User: The target is a Secretin/TonB short N-terminal domain-containing protein from Gammaproteobacteria: MHFTSFNSACLLLALTCTSCSQSSSGHIPAGKCDAEATYNLHLSRFDETAQQLAHGTGCFIQTDLSRTGAVQVNPVEGTMTLREALGQAIKGTPLKIVAQTPDVITVEK

The starting design is a 72-residue minibinder: QELREIEITRREYDEENGLYRVYFDFQGETYRVLLYPGEDVYVRRDGDEYQFAVKDPNRGPYYFPPYRPAEQ

A model of the two together, with the target as the first chain:
Amino acid sequence: MHFTSFNSACLLLALTCTSCSQSSSGHIPAGKCDAEATYNLHLSRFDETAQQLAHGTGCFIQTDLSRTGAVQVNPVEGTMTLREALGQAIKGTPLKIVAQTPDVITVEK
Amino acid sequence: QELREIEITRREYDEENGLYRVYFDFQGETYRVLLYPGEDVYVRRDGDEYQFAVKDPNRGPYYFPPYRPAEQ
């Protein structure tokens, strides 16, 4: 078994795995909310942004939309996991992630 | 448990995002869903609950939680 000759012409795979170890910050195991996608969302409302983040993933964003749905959120651009995208969308807003599992993220105002 | 198509009562195109914003009524509540072109909204009963799905004719359905409209 010879790992030293992987991708002799392509550097993308061999050296990017520094973050392969799941952080020991008490993080939950990876799940449906950790699928990567490329986002280009310019939706201002949380309810629409959350629906598009979860679109086709099986990830469930649990929230009380009567309190959270109209909150203005950030655009989401780039290639990242849904969990990362949700964090980016709500950064600097009144919204907070209050619980997480591999497949469910709970957001409150 | 059979998916049933929901009649859309209002449709708006969001040009910036390339999406349709659609509204429908279900059991006295109004819902809003974003659809890509070619997608439609469905509902099925799952035990004592209802579950909404968005379905593309070329792909299987994906399910989503009940989202209330933005007007709350």

Where does it sit?

Expert: Its strands and loops cover a helix carrying target Asp47, Glu48, Gln51 and Gln52, and reach target His42, Leu43, His55, Phe60 and Leu65 nearby. All structures and binding outcomes here are computed, not measured. Each variant mutates the reference, meaning the best binder so far, and is compared with it.

User: What does p.Leu34Phe+p.Tyr36Phe do?

Expert: Binder Leu34, on the third strand, lies against target Leu43, Glu48 and Gln52, and its backbone hydrogen-bonds to target Gln51. Binder Tyr36, in a loop, rests on target His55. Predicted affinity decreases sharply, and no reliable pose emerges. A ring may be too bulky at position 34, though the lost tyrosine hydroxyl could also matter.

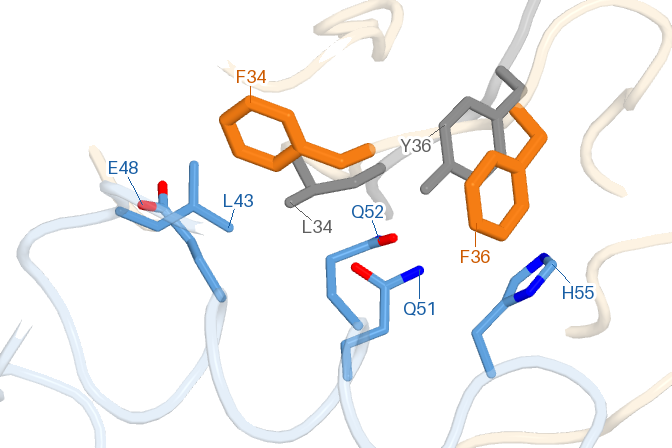
Binder p.Leu34Phe+p.Tyr36Phe, with old side chains gray, new ones orange, and target Leu43, Glu48, Gln51, Gln52 and His55 blue. Here and below, any dashes link polar atoms that lie close in one sampled model; only those that persist from model to model count as bonds in the text.

User: And p.Val33Ala+p.Pro65Gln?

Expert: The binder's strand residue Val33 grazes target Gln51, and its loop residue Pro65 leans on target Phe60. Predicted affinity increases greatly, making this the reference. Gln65 keeps the Phe60 contact, adds target Leu65 and hydrogen-bonds to the backbone of target Thr63. Binder Arg59 and Tyr62 gain hydrogen bonds to target His55 and Gln51, respectively. Glutamine's reach and amide plausibly help, but Ala33, still grazing Gln51, may contribute.

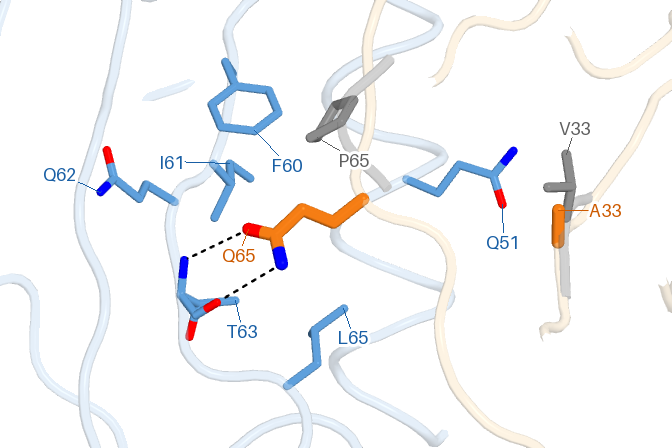
Binder p.Val33Ala+p.Pro65Gln with target Gln51, Phe60, Thr63 and Leu65.

User: What about p.Glu39Asp+p.Phe64Asp?

Expert: Both are loop positions: Glu39 hydrogen-bonds to target His55, and Phe64 covers target Gln51. The pair is predicted to be strongly deleterious. The binder shifts, Asp64 bonds to His55 while Asp39 hardly reaches it, and binder Arg59 and Tyr62 lose their new hydrogen bonds. Aspartate may be too short at 39, or a poor substitute for the ring at 64.

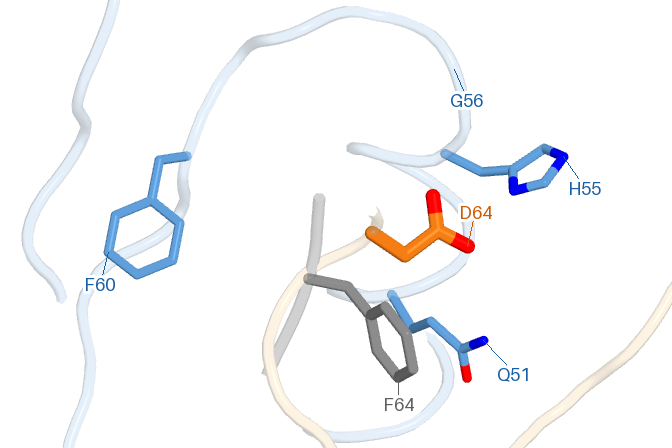
Binder p.Phe64Asp with target Gln51, His55, Gly56 and Phe60.

User: How does p.Asn17Val+p.Tyr62His fare?

Expert: In the binder's loops, Asn17 bonds to the backbone of target His42 and touches target Leu43, while Tyr62 bonds to target Gln51 and lies on target Ala54 and His55. Predicted affinity decreases steeply. Val17 retains only Leu43, His62 only His55, and binder Arg59 loses its hydrogen bonds. Valine has no polar side chain and histidine is shorter than tyrosine, so either could be responsible.

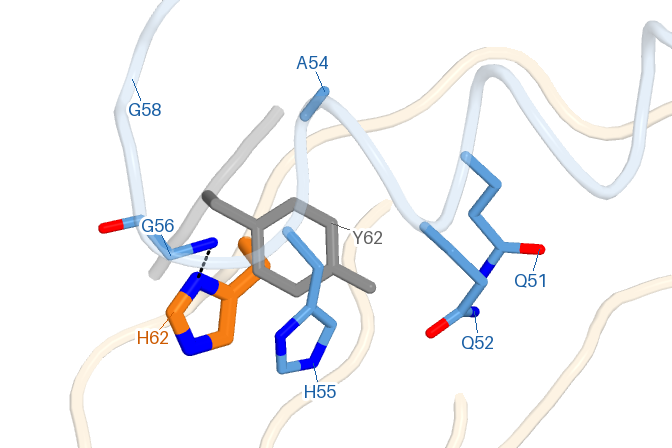
Binder p.Tyr62His with target Gln51, Ala54, His55 and Gly56.

User: And p.Glu49Asp+p.Tyr63Phe?

Expert: Binder Glu49, on the fifth strand, has no lasting target contact, and loop residue Tyr63 only brushes target Ala54 and Phe60. This is predicted to be neutral, so the reference stays. Phe63 still brushes Phe60, and both mutations are probably too conservative and peripheral to matter much.

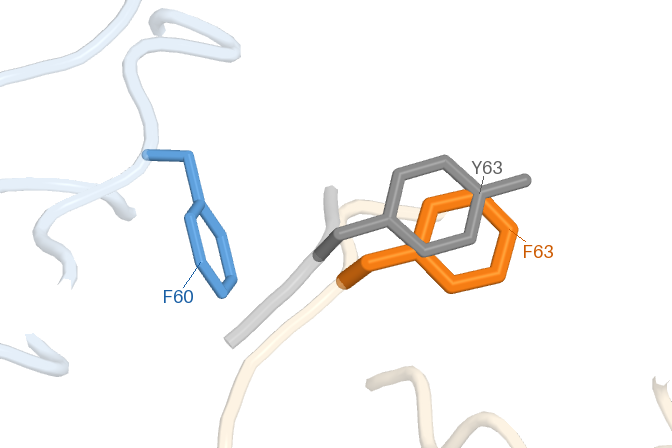
Binder p.Tyr63Phe beside target Phe60.

User: What happens with p.Asp14Met+p.Tyr67Ile?

Expert: Binder Asp14, on the first strand, skims target Leu43. Loop residue Tyr67 spans target Asp47, Glu48, Gln51 and Leu65, hydrogen-bonding to Gln51. Predicted affinity decreases. Met14 remains marginal, Ile67 reaches only the acidic pair, and binder Arg59 and Tyr62 lose hydrogen bonds. Isoleucine probably cannot cover the surface that the ring does.

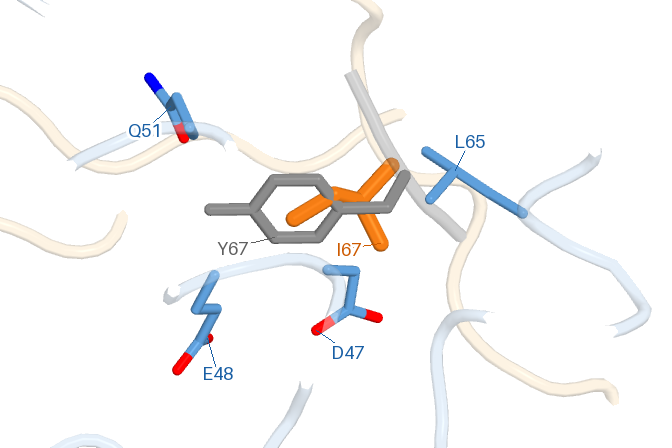
Binder p.Tyr67Ile with target Asp47, Glu48, Gln51 and Leu65.

User: And p.Leu34Lys+p.Tyr63Leu?

Expert: Binder Leu34 nestles among target Leu43, Glu48 and Gln52, whereas Tyr63 sits at the interface's edge. The variant is predicted to be highly deleterious, with no dependable placement on the target. Burying a charge beside Leu43 is a plausible cause, despite the nearby glutamate.

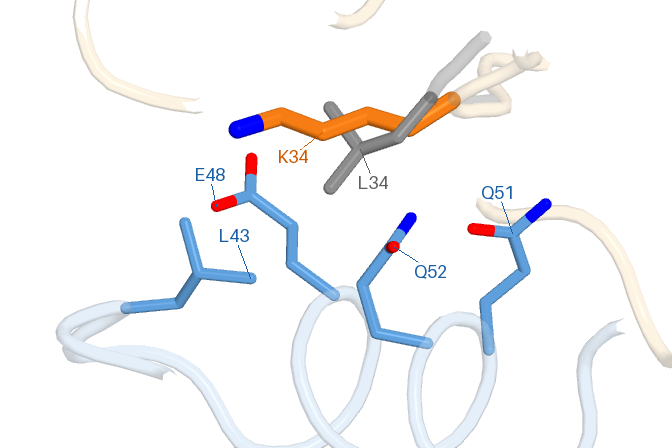
Binder p.Leu34Lys with target Leu43, Glu48, Gln51 and Gln52.

User: What about p.Glu16Asp+p.Glu39Leu?

Expert: The binder's loop residue Glu16 just reaches target His42, and Glu39 bonds to target His55. Predicted affinity decreases markedly. Asp16 makes no stable contact, Leu39 only skims His55, and hydrogen bonds from binder Arg59 and Tyr62 disappear. Leucine's side chain cannot accept a hydrogen bond from histidine, which likely contributes.

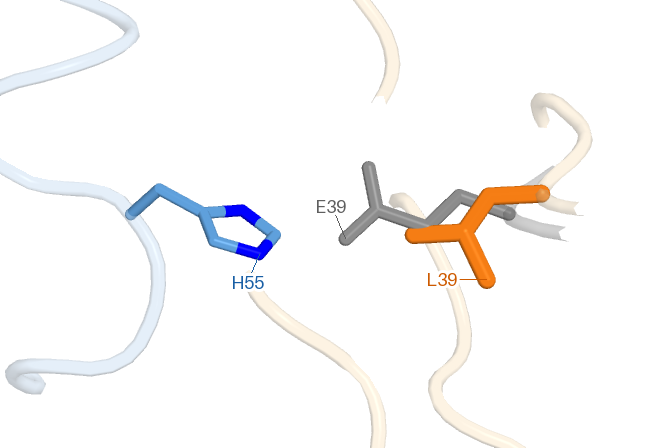
Binder p.Glu39Leu beside target His55.

User: How about p.Ala33Tyr+p.Glu39Arg?

Expert: Binder Ala33 lightly touches target Gln51, while Glu39 partners target His55. The combination is predicted to be strongly deleterious. Tyr33 presses on Gln51, but Arg39 finds no steady partner. Binder Tyr62 switches its hydrogen bond from Gln51 to His55, and binder Arg59 loses its own. This fits a need for glutamate at 39, although crowding by Tyr33 is also possible.

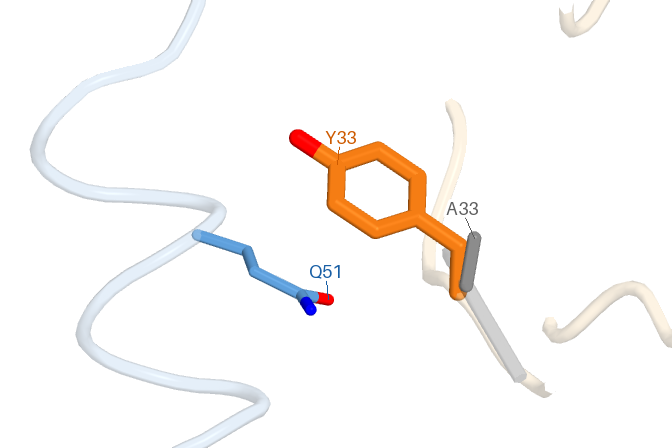
Binder p.Ala33Tyr beside target Gln51.

User: And p.Arg59Leu+p.Tyr67Asn?

Expert: The binder's loop residue Arg59 bonds to the backbone and side chain of target His55, and Tyr67 stretches across the target helix to target Leu65. Here predicted affinity decreases. Leu59 disengages, and Asn67 holds only target Asp47, with a hydrogen bond. Reduced coverage at 67 may again be the cost, but the two effects cannot be separated.

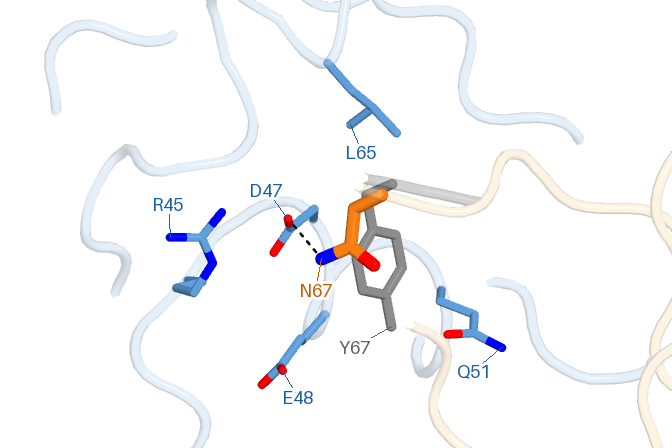
Binder p.Tyr67Asn with target Arg45, Asp47, Glu48, Gln51 and Leu65.

User: What does p.Leu19Ile+p.Tyr63Phe do?

Expert: Binder Leu19, on the second strand, rests against target Gln52, and Tyr63 brushes target Ala54 and Phe60. The pair is predicted to be beneficial and becomes the reference. Ile19 keeps Gln52, and Phe63 brushes Phe60. Binder Tyr62 trades target Ala54 for Gly56, and binder Arg59 loses its hydrogen bonds, so those appear dispensable. Since p.Tyr63Phe also occurs in a neutral pair, Ile19 is the likelier contributor, perhaps because beta-branched residues suit strands.

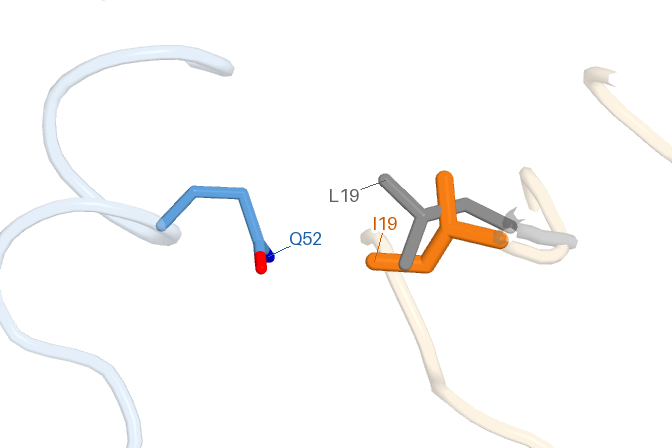
Binder p.Leu19Ile beside target Gln52.

User: And p.Gln65Phe+p.Tyr67Arg?

Expert: Binder Gln65 contacts target Phe60, Leu65 and the Thr63 backbone, while Tyr67 covers target Asp47, Glu48, Gln51 and Leu65. Predicted affinity decreases drastically, leaving no trustworthy pose. Phenylalanine cannot replace the amide's hydrogen bond, and arginine may fit less well than a flat ring.

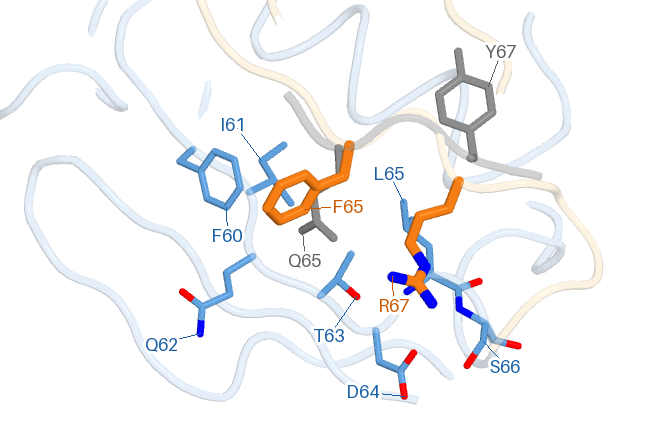
Binder p.Gln65Phe+p.Tyr67Arg overlaid on the reference pose, with target Phe60, Thr63 and Leu65.

User: What about p.Pro69Val+p.Glu71Gln?

Expert: Both lie in the binder's C-terminal tail, without persistent target contacts. Predicted affinity increases, and this variant is the new reference. Neither new residue engages the target, but binder Tyr67 leaves target Glu48 and Gln51 for target Arg45 and Gly69. Altered tail flexibility or charge might let the ring resettle, though the contacts do not clearly explain the gain.

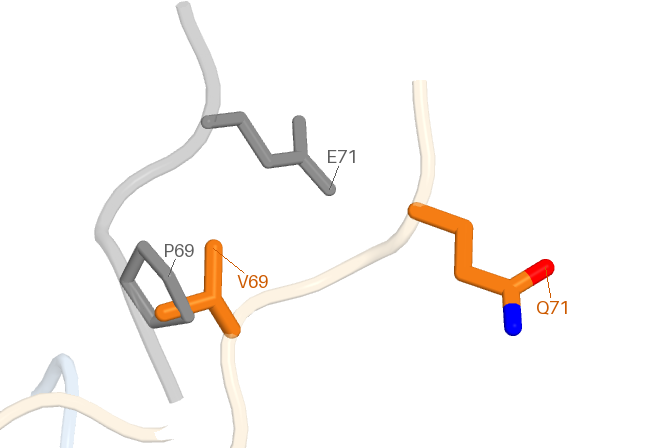
Binder p.Pro69Val+p.Glu71Gln, with no target residue near enough to draw.

User: How does p.Ala33Tyr+p.Tyr62His fare?

Expert: Binder Ala33 grazes target Gln51, while Tyr62 bonds to that residue and lies over target His55 and Gly56. This is predicted to be severely deleterious. The pose moves: Tyr33 meets Gln51, His62 keeps only Gly56, binder Phe64 leaves Gln51, and binder Gln65 loses target Thr63 and Leu65. Extra bulk at 33 or shorter reach at 62 may dislodge the loop.

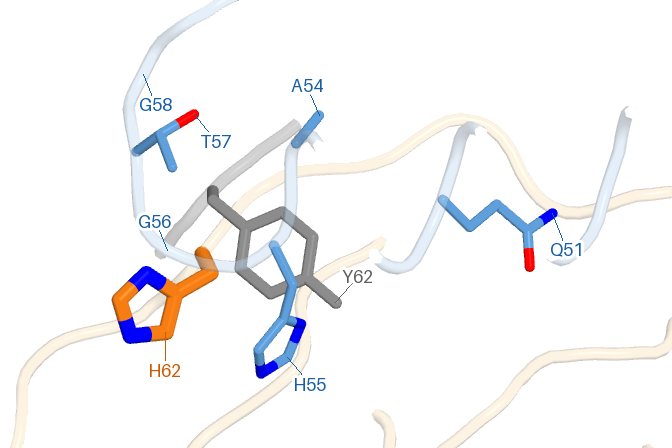
Binder p.Tyr62His with target Gln51, Ala54, His55 and Gly56.

User: And p.Tyr62Phe+p.Gln65Met?

Expert: Binder Tyr62 hydrogen-bonds to target Gln51, and binder Gln65 to the backbone of target Thr63. Predicted affinity decreases sharply. Phe62 still covers target His55 and Gly56, and Met65 lies against target Phe60, Thr63 and Leu65, but both bonds vanish. Binder Leu34 also loses target Leu43, while binder Tyr36 gains a bond to target Gln52. With packing largely preserved, at least one of the removed polar groups seems important.

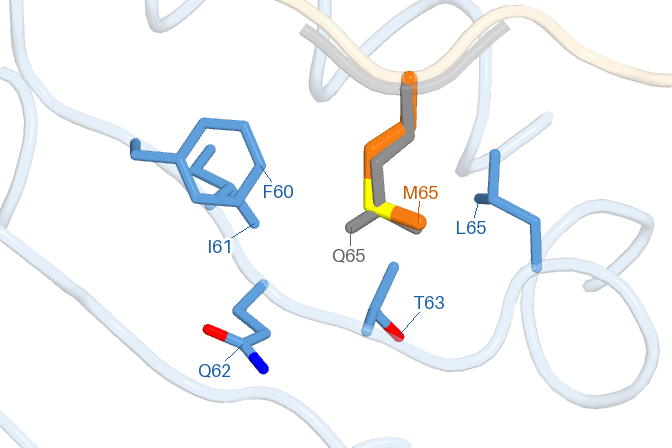
Binder p.Gln65Met with target Phe60, Thr63 and Leu65.

User: What happens with p.Ala33Thr+p.Tyr62Leu?

Expert: Binder Ala33 sits at the fringe of target Gln51, and Tyr62 bridges target Gln51, His55 and Gly56. The variant is predicted to be strongly deleterious, and its placement is uncertain. Leucine lacks both ring and hydroxyl, a likely problem, though Thr33 may add to it.

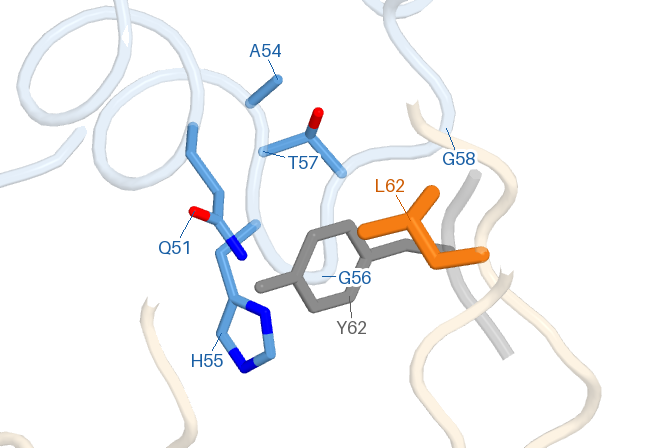
Binder p.Tyr62Leu with target Gln51, Ala54, His55 and Gly56.

User: And p.Leu34Lys+p.Glu39Ile?

Expert: Binder Leu34 fits against target Leu43, Glu48 and Gln52, and Glu39 bonds to target His55. Predicted affinity decreases greatly, with no convincing complex. Placing charge at a hydrophobic contact while removing it from a polar one probably suits neither spot.

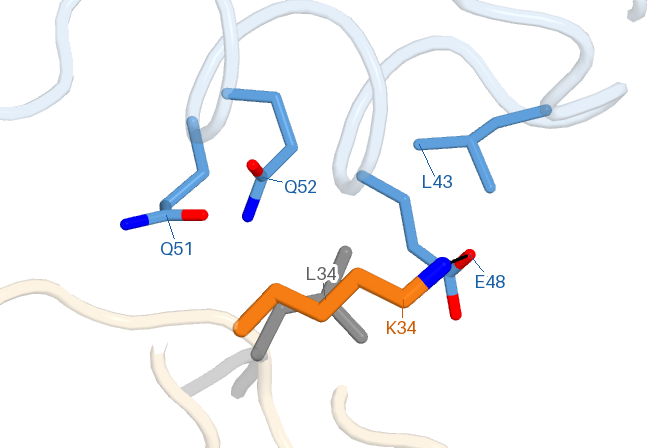
Binder p.Leu34Lys with target Leu43, Glu48, Gln51 and Gln52.

User: Which design is best overall?

Expert: The one carrying p.Leu19Ile+p.Val33Ala+p.Tyr63Phe+p.Pro65Gln+p.Pro69Val+p.Glu71Gln, with a confidently modelled interface and predicted affinity far above the start: QELREIEITRREYDEENGIYRVYFDFQGETYRALLYPGEDVYVRRDGDEYQFAVKDPNRGPYFFQPYRVAQQ

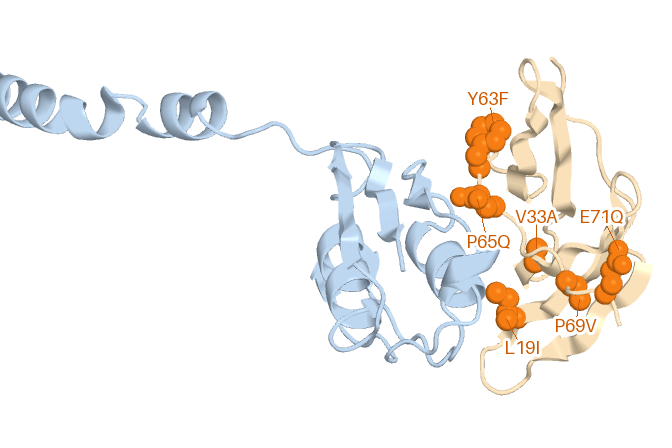
The whole complex, with the target pale blue, the binder pale orange and side chains that differ from the start as orange spheres.

User: What does this target want from a binder?

Expert: The predictions favor hydrophobic packing surrounded by well-placed hydrogen bonds, though paired mutations leave individual roles inferred. On the binder, that means leucine at 34 against target Leu43, Glu48 and Gln52, glutamate at 39 for target His55, and tyrosine at 62 bonding to target Gln51. They also favor glutamine at 65 for the backbone of target Thr63, and tyrosine at 67 across target Arg45, Asp47, Leu65 and Gly69.

Binder Ile19, Tyr36, Phe63 and Phe64 add packing against target Gln52, His55, Phe60 and Gln51, respectively, and binder Asn17 bonds to the backbone of target His42. Binder Arg21 and Arg32, never mutated, supply salt bridges to the target's acidic Asp47 and Glu48 patch.

In the binder, the predictions argue for keeping 33 small and avoiding lysine or phenylalanine at 34, anything shorter, hydrophobic or positive at 39, loss of the rings at 64 and 67, and removal of the hydrogen-bonding groups at 62 and 65.